# Mutating a minibinder against Salmonella typhi TusC

The binder covers a mixed surface on TusC from Salmonella typhi, where β-strands lie beside a helix and hydrophobic side chains are flanked by charged ones. Every structure and every effect on binding described here is predicted by computer rather than measured.

Target sequence: MKRIAFVFSTAPHGSASGREGLDALLATSALTEALGVFFISDGVFQLLPGQKPDAVLARDYIATFKLFDLYDIDQCWICAASLRERGLENVNFVVNATPLEPVALRRELGNYDVILRF

Starting binder, 84 residues: MEEKYQKILDQAKNEDEKKDLQAMQIGIKYIYEKFEREEGAGKPPNLEYDKDKGWIRLELSDGSVYEVARKPSNPRVADFRQIR

Computed backbone of the complex, before any changes:
């Protein structure tokens, strides 16, 4: 089976590509464990929770986190340099993404056969 | 739609290329299934594969077009995007 990297590199916005990629990732994870998830550049914004907790936002964080856990998505990486450049080093993300420096990220991507970018 | 996905896979020259095409189809399959679920069954989508240019395109009945295309400088990488 090919190992597939899902790389998110664009900010969330009115265009659905990044969000549809995330939903496609979750659907694919129900069918295979041979995948990895990478958030780089503006893609790091995909993981930001809202500024204020409320019942809807709190459920969104928990639901997203539980889906990653439920489908054993444990190969999840985020670019530490991208976080620093955007002032996001201390933000609580909705998923467990391991920060890596760019060189380590490129090395990790080398473990994948196909890279799908969103 | 399964028949159309299989026609693309049948063009693979070996098992390795078939697995590459399966991976490229992931986002395309998801988008069609979501569209069908939300908009209901309508006229069939158009699924097009250009082996020489390295892309697969899905045109939905609302005129939107989604593409997964191999990066020429690194064929291991494919970009998924809405192009229309």
């Amino acid at each position: 089976m090919k190992r597939i990297a899902f790389v998110f590199s664009t900010a969330p916005h009115g265009s659905a590509s990044g969000r549809e990629g995330l939903d496609a990732l979750l659907a694919t994870s129900a069918l295979t464990e041979a995948l990895g998830v990478f958030f780089i550049s503006d893609g790091v914004f995909q993981l930001l929770p809202g500024q204020k907790p409320d019942a809807v936002l709190a459920r969104d964080y928990i639901a997203t986190f539980k889906l990653f856990d439920l489908y054993d998505i444990d190969q999840c990486w985020i670019c530490a340099a991208s976080l620093r450049e955007r002032g996001l080093e201390n933000v609580n993300f909705v998923v467990n993404a391991t920060p890596l420096e760019p060189v380590a990220l490129r090395r990790e991507l080398g473990n994948y056969d196909v890279i799908l970018r969103f | 739609m399964e028949e159309k996905y299989q026609k693309i896979l049948d063009q693979a020259k070996n098992e390795d290329e078939k697995k590459d095409l399966q991976a490229m189809q992931i986002g395309i399959k998801y988008i069609y299934e979501k569209f069908e679920r939300e908009e209901g069954a309508g006229k069939p989508p158009n699924l097009e594969y250009d082996k020489d240019k390295g892309w697969i395109r899905l045109e939905l009945s609302d005129g939107s077009v989604y593409e997964v295309a191999r990066k020429p400088s690194n064929p291991r990488v494919a970009d998924f995007r809405q192009i229309r």

The target's strands contribute Ile4, Phe6 and the stretch from Val114 to Phe118. Its helix presents Ser17, Glu20, Asp23 and Ala24, while Lys2, Tyr112 and Asp113 lie in loops. Each variant is made from the best design so far, the incumbent, and compared with it.

Variant 1. Asp16→Glu in the binder's second helix and Gln82→Arg in its fourth strand together underperform the starting design in silico. Neither design can be placed reliably on the target, so contacts cannot explain the difference.

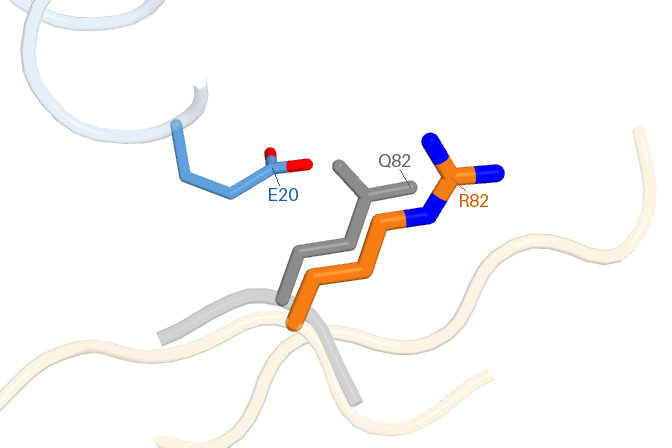
Gln82→Arg near target Glu20, with the old binder laid onto the new pose, the old side chain gray, the new one orange and the target's residues blue. In every panel, a dashed line is a polar contact in that particular model; the text follows the consensus of the predictions, so the two can differ.

Variant 2. Lys19→Arg in the second helix, with Lys43→Gln in a loop, performs about as well as the start. Arginine preserves the positive charge at position 19, and the binding mode stays uncertain. Neither mutation is kept.

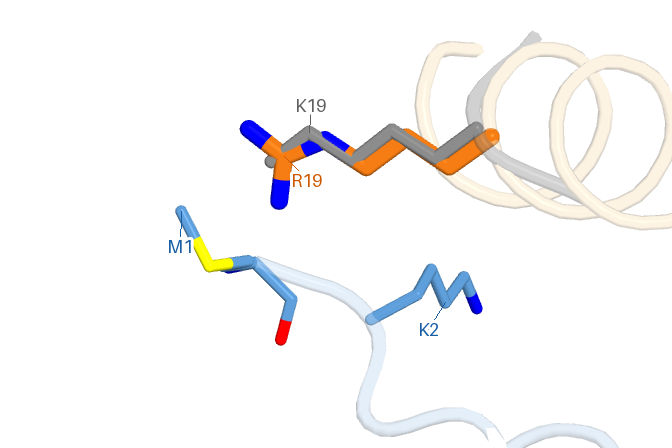
Lys19→Arg beside target Met1 and Lys2.

Variant 3. Combining Lys34→Phe in the second helix with Ala78→Gln in the fourth strand gives a design that underperforms. Without a trustworthy model of either complex, the cause is unclear, and the start remains the incumbent.

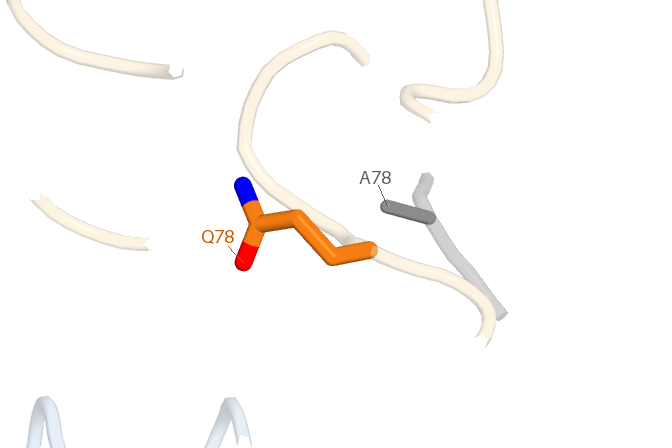
Ala78→Gln, with the old binder laid onto the new pose and no target residue near enough to draw.

Variant 4. Lys19→Gln, in the second helix, outperforms the start in silico and is carried forward. The binder now takes a well-defined position, with Gln19 resting against target Lys2. A plausible inference is that a neutral side chain removes the repulsion that lysine or arginine would meet there.

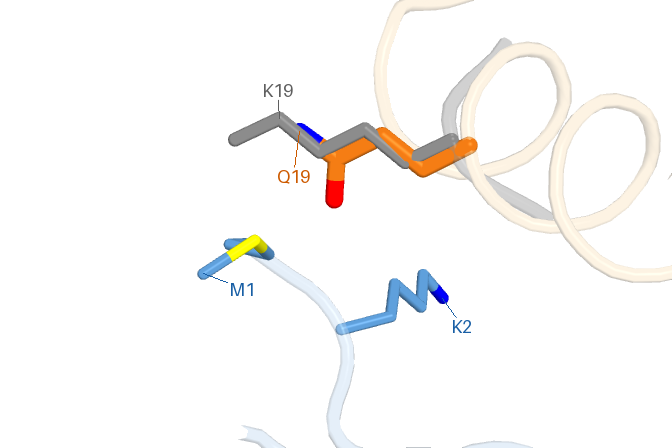
Lys19→Gln beside target Met1 and Lys2.

Variant 5. Arg76→Gly, in the loop before the fourth strand, underperforms by a wide margin. The incumbent's Arg76 hydrogen-bonds to the backbone of target Tyr112, lies against Asp113 and pairs backbone to backbone with Ile115. With glycine, the binder's placement becomes uncertain. Losing the side chain and loosening the backbone may both contribute. Arg76 stays.

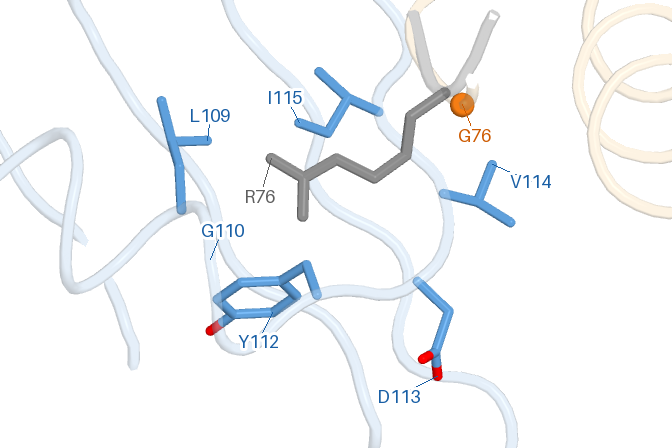
Arg76→Gly among target Leu109, Gly110 and Tyr112 through Ile115.

Variant 6. With Tyr30→Lys in the second helix, the design underperforms heavily in silico and is dropped. Tyr30 hydrogen-bonds to target Asp23 and leans on both Asp23 and Ala24. Lysine might seem suited to that acidic neighborhood, but it yields no dependable model of the complex, so the reason remains open.

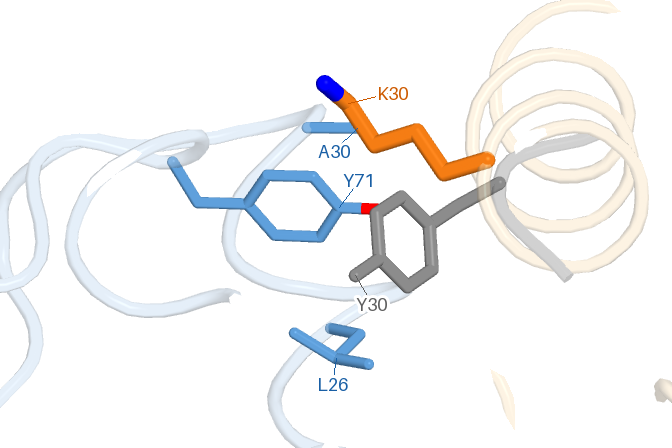
Tyr30→Lys with target Leu26, Ala30 and Tyr71, the old binder laid onto the new pose.

Variant 7. Asp20→Leu, in the second helix, roughly matches the incumbent and is not kept. The aspartate's salt bridge to target Lys2 gives way to a glancing contact with Val114, and binder Asp16 also loses its bridge to Lys2. Binder Glu15 and Gln22 engage that lysine instead, perhaps compensating, while binder Ala23 shifts from target Ile4 to Leu116.

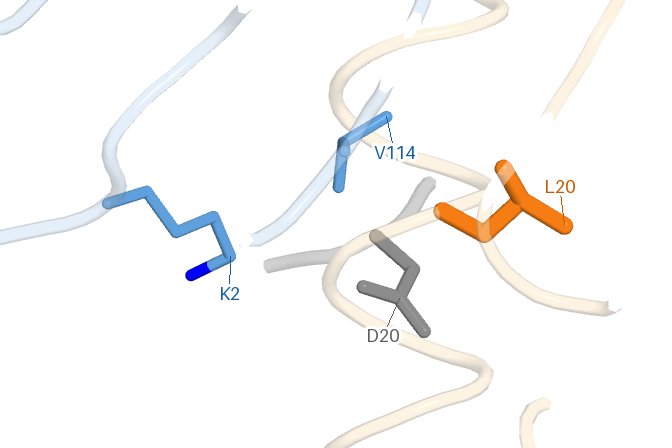
Asp20→Leu near target Lys2 and Val114.

Variant 8. Gln19→Glu makes little difference in silico. Both side chains rest against target Lys2, with no salt bridge from the glutamate, and binder Asp79 gains a contact with target Arg117. Avoiding a positive charge at position 19 thus seems to matter more than supplying a negative one. Gln19 stays.

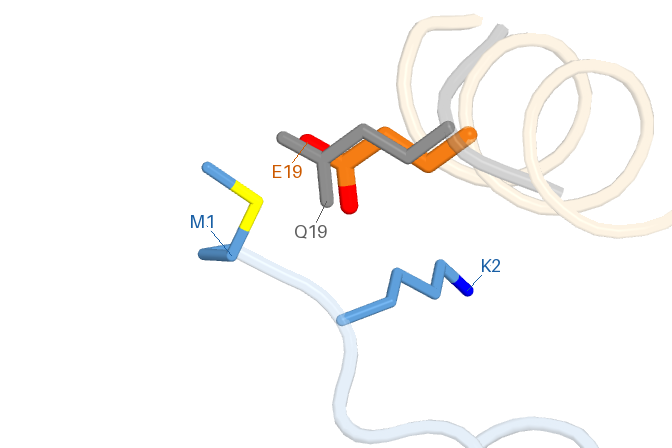
Gln19→Glu beside target Met1 and Lys2.

Variant 9. The loop mutations Lys71→Asn and Arg76→Leu jointly underperform and are discarded. Asn71 removes a positive charge near target Arg117. Leu76 keeps the backbone pairing with target Ile115 but loses the contacts with Tyr112 and Asp113. Elsewhere, binder Ile26, Tyr30 and Phe80 gain contacts, while Asp16, Gln19 and Asp20 lose theirs with target Lys2. The missing hydrogen bond at position 76 is a reasonable suspect, though this pair does not isolate it.

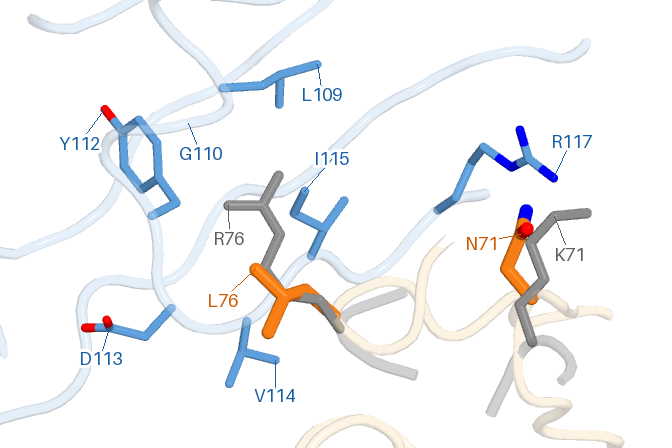
Arg76→Leu and Lys71→Asn with target residues including Tyr112, Asp113, Ile115 and Arg117.

Variant 10. Gly27→Pro and Ile31→Val, both in the second helix, greatly outperform the incumbent in silico, and both are carried forward. Where glycine only grazes target Ala24, proline sits against Phe118. The smaller Val31 eases away from target Glu20, and binder Phe80 gains a contact with Ser17. Proline usually strains a helix, but here its ring may offer a useful nonpolar partner for the aromatic side chain. The gain cannot be assigned to either mutation alone.

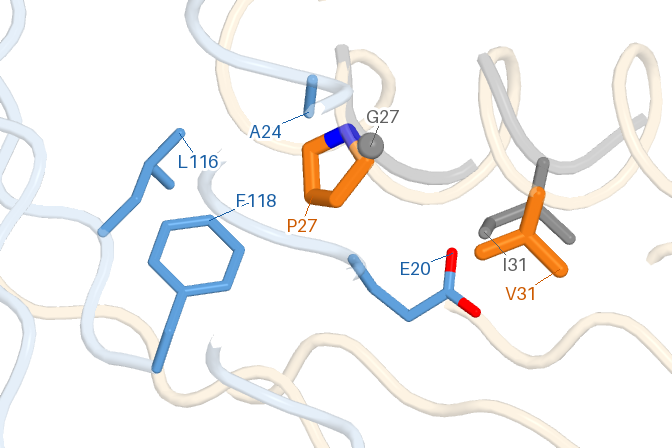
Gly27→Pro and Ile31→Val with target Glu20, Ala24, Leu116 and Phe118.

Variant 11. Lys71→Asn on its own runs level with the new incumbent and is not adopted. It removes the like-charge pairing with target Arg117. Meanwhile, binder Tyr30 trades its hydrogen bond to target Asp23 for contact with Ala27, and binder Lys34 approaches the positive target Arg19. This neutral result points toward Arg76→Leu as the liability in variant 9, although the background has changed.

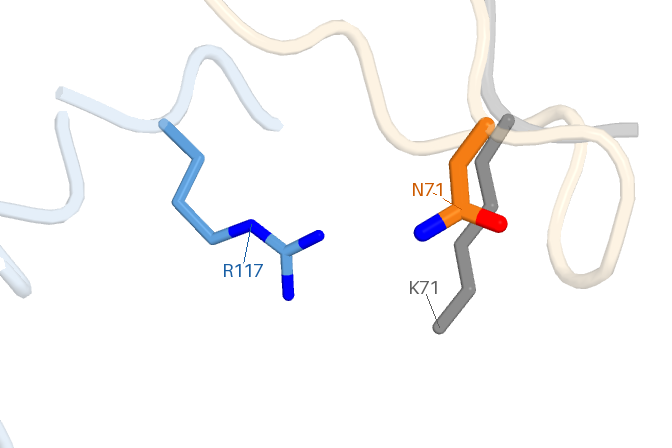
Lys71→Asn near target Arg117.

Variant 12. A design carrying Asp16→Gly in the second helix and Asp79→Trp in the fourth strand underperforms in silico. Each position gives up a salt bridge: Gly16 holds target Lys2 only by a backbone hydrogen bond, and Trp79 merely lies against Arg117. Binder Lys34 also loses its bridge to target Glu20. Poorer charge pairing is a likely explanation, with each mutation's share unknown. Both aspartates stay.

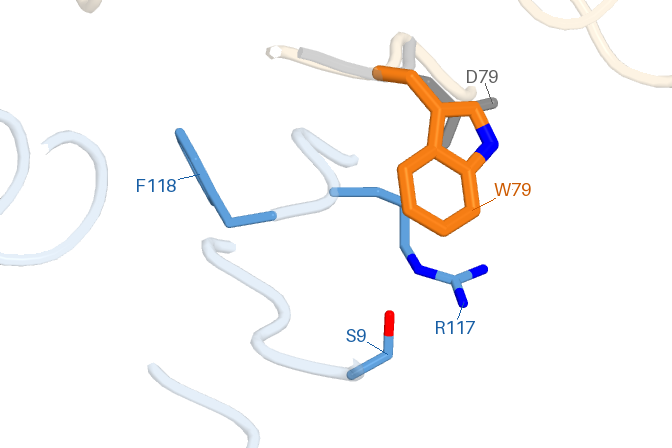
Asp79→Trp with target Ser9, Arg117 and Phe118.

Variant 13. Asp20→Ile in the second helix plus Arg76→His in the loop comes out about even, leaving the incumbent in place. Ile20 exchanges the salt bridge to target Lys2 for nonpolar contact with Val114. His76 keeps the pairing with target Ile115 and hydrogen-bonds to the backbone of Asp113. Unlike glycine or leucine, histidine has a polar side chain for gripping this loop, which may be why it is tolerated.

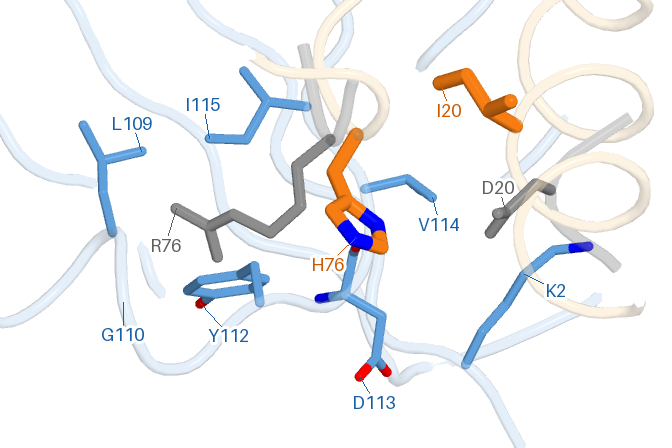
Arg76→His and Asp20→Ile with target residues including Lys2 and Tyr112 through Ile115.

Variant 14. Ala23→Lys, in the second helix, underperforms severely in silico and is rejected. Both residues contact target Ile4 and Val114, so the likely cost is forcing a long, charged side chain onto a hydrophobic patch. Binder Lys34 also loses its salt bridge to target Glu20 and ends up near Arg19.

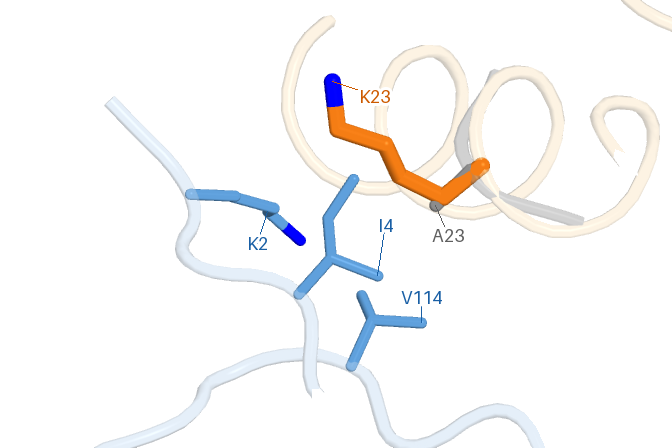
Ala23→Lys with target Lys2, Ile4 and Val114.

Variant 15. Tyr30→Ser, in the second helix, outperforms the incumbent in silico and is carried forward. Serine keeps the contact with target Ala24 but gives up those with Asp23, and binder Ile26 now reaches target Phe6. The tyrosine's hydrogen bond is evidently dispensable here. A small side chain may let the helix settle better, and the result in variant 6 may reflect lysine's charge or length more than the loss of tyrosine.

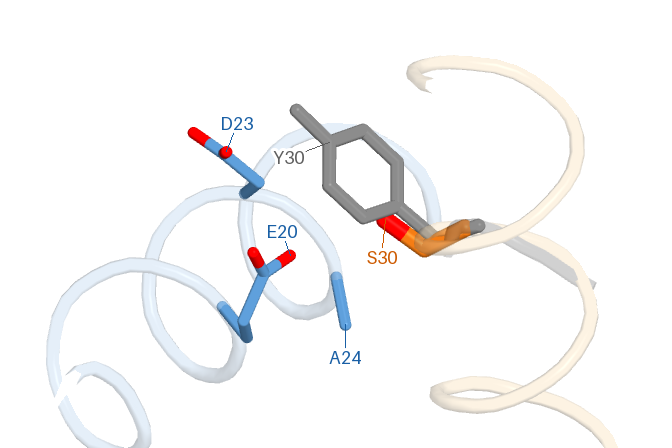
Tyr30→Ser with target Glu20, Asp23 and Ala24.

Variant 16. Asp79→Glu, in the fourth strand, leaves performance essentially unchanged. The longer acid preserves the salt bridge to target Arg117, although neither it nor binder Val77 now nestles against that arginine. Charge appears to count for more than length here. Asp79 stays.

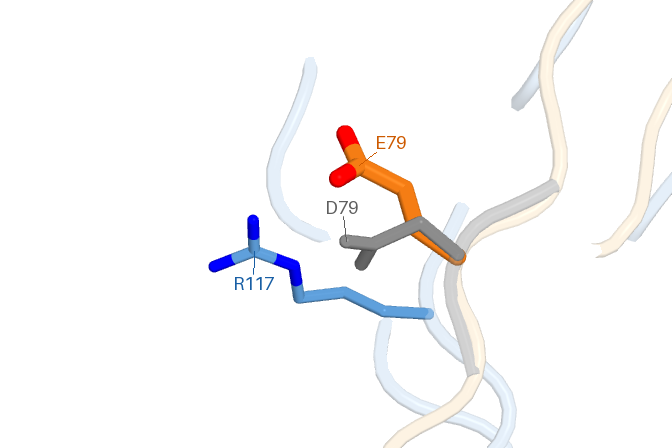
Asp79→Glu beside target Arg117.

Variant 17. Asp16→Glu in the second helix and Ala78→Val in the fourth strand perform on a par with the incumbent in silico and are not kept. Glu16 retains the salt bridge to target Lys2. Val78 retains the backbone hydrogen bonds to target Ile115 and Arg117 and touches Leu116, as binder Ile26 and Pro27 now do. Lost packing against target Phe6 and Arg117 may offset these additions.

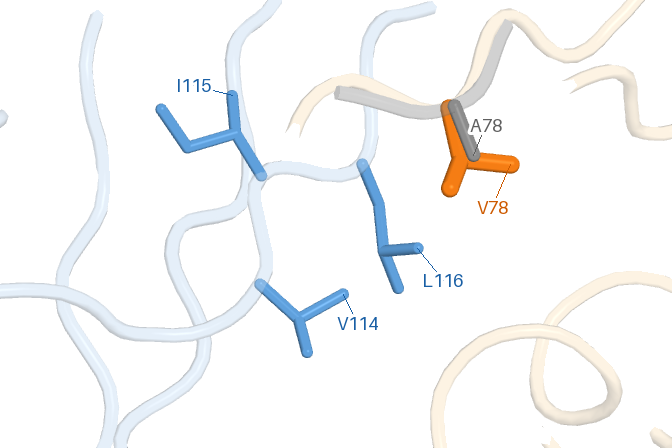
Ala78→Val with target Val114, Ile115 and Leu116.

The best design overall is variant 15, which carries Lys19→Gln, Gly27→Pro, Tyr30→Ser and Ile31→Val. It far outperforms the start in silico, and its interface is predicted with confidence.

Final binder: MEEKYQKILDQAKNEDEKQDLQAMQIPIKSVYEKFEREEGAGKPPNLEYDKDKGWIRLELSDGSVYEVARKPSNPRVADFRQIR

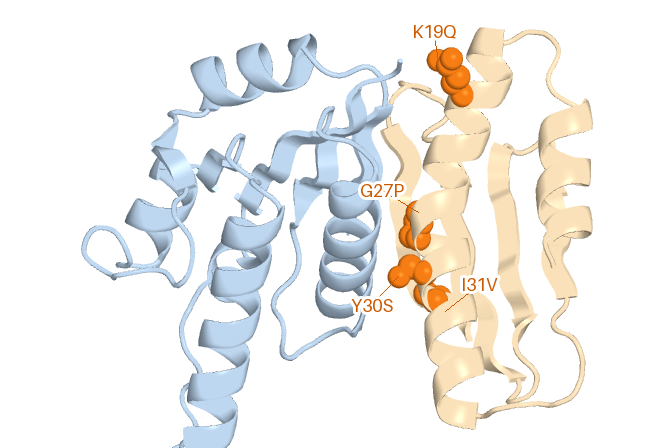
The whole final complex, with the target pale blue, the binder pale orange and the side chains that differ from the start as orange spheres.

The predictions favor a binder that holds TusC with both a strand and a helix. Binder residues 76, 78 and 80 form backbone hydrogen bonds with target Ile115 and Arg117, while binder Phe80 lies against target Ser17, Glu20 and Phe118. Position 76 appears to need a side chain that hydrogen-bonds to the target's loop, as arginine and histidine do. Either acid serves at position 79, opposite target Arg117.

Along the binder's helix, the models favor compact, uncharged residues in the middle: Ala23 against target Ile4 and Val114, Pro27 against Phe118 and Ser30 against Ala24. Beside them, binder Ile26 and Val31 meet target Phe6 and Glu20. Complementary charges sit at the ends, where binder Lys34 pairs with target Glu20 and Asp23, and binder Asp16 and Asp20 pair with target Lys2, although position 20 also tolerates a hydrophobic residue. Glutamine or glutamate suits position 19. The predictions argue against a positive charge there, against lysine at 23 or 30, and against stripping position 76 of its polar side chain.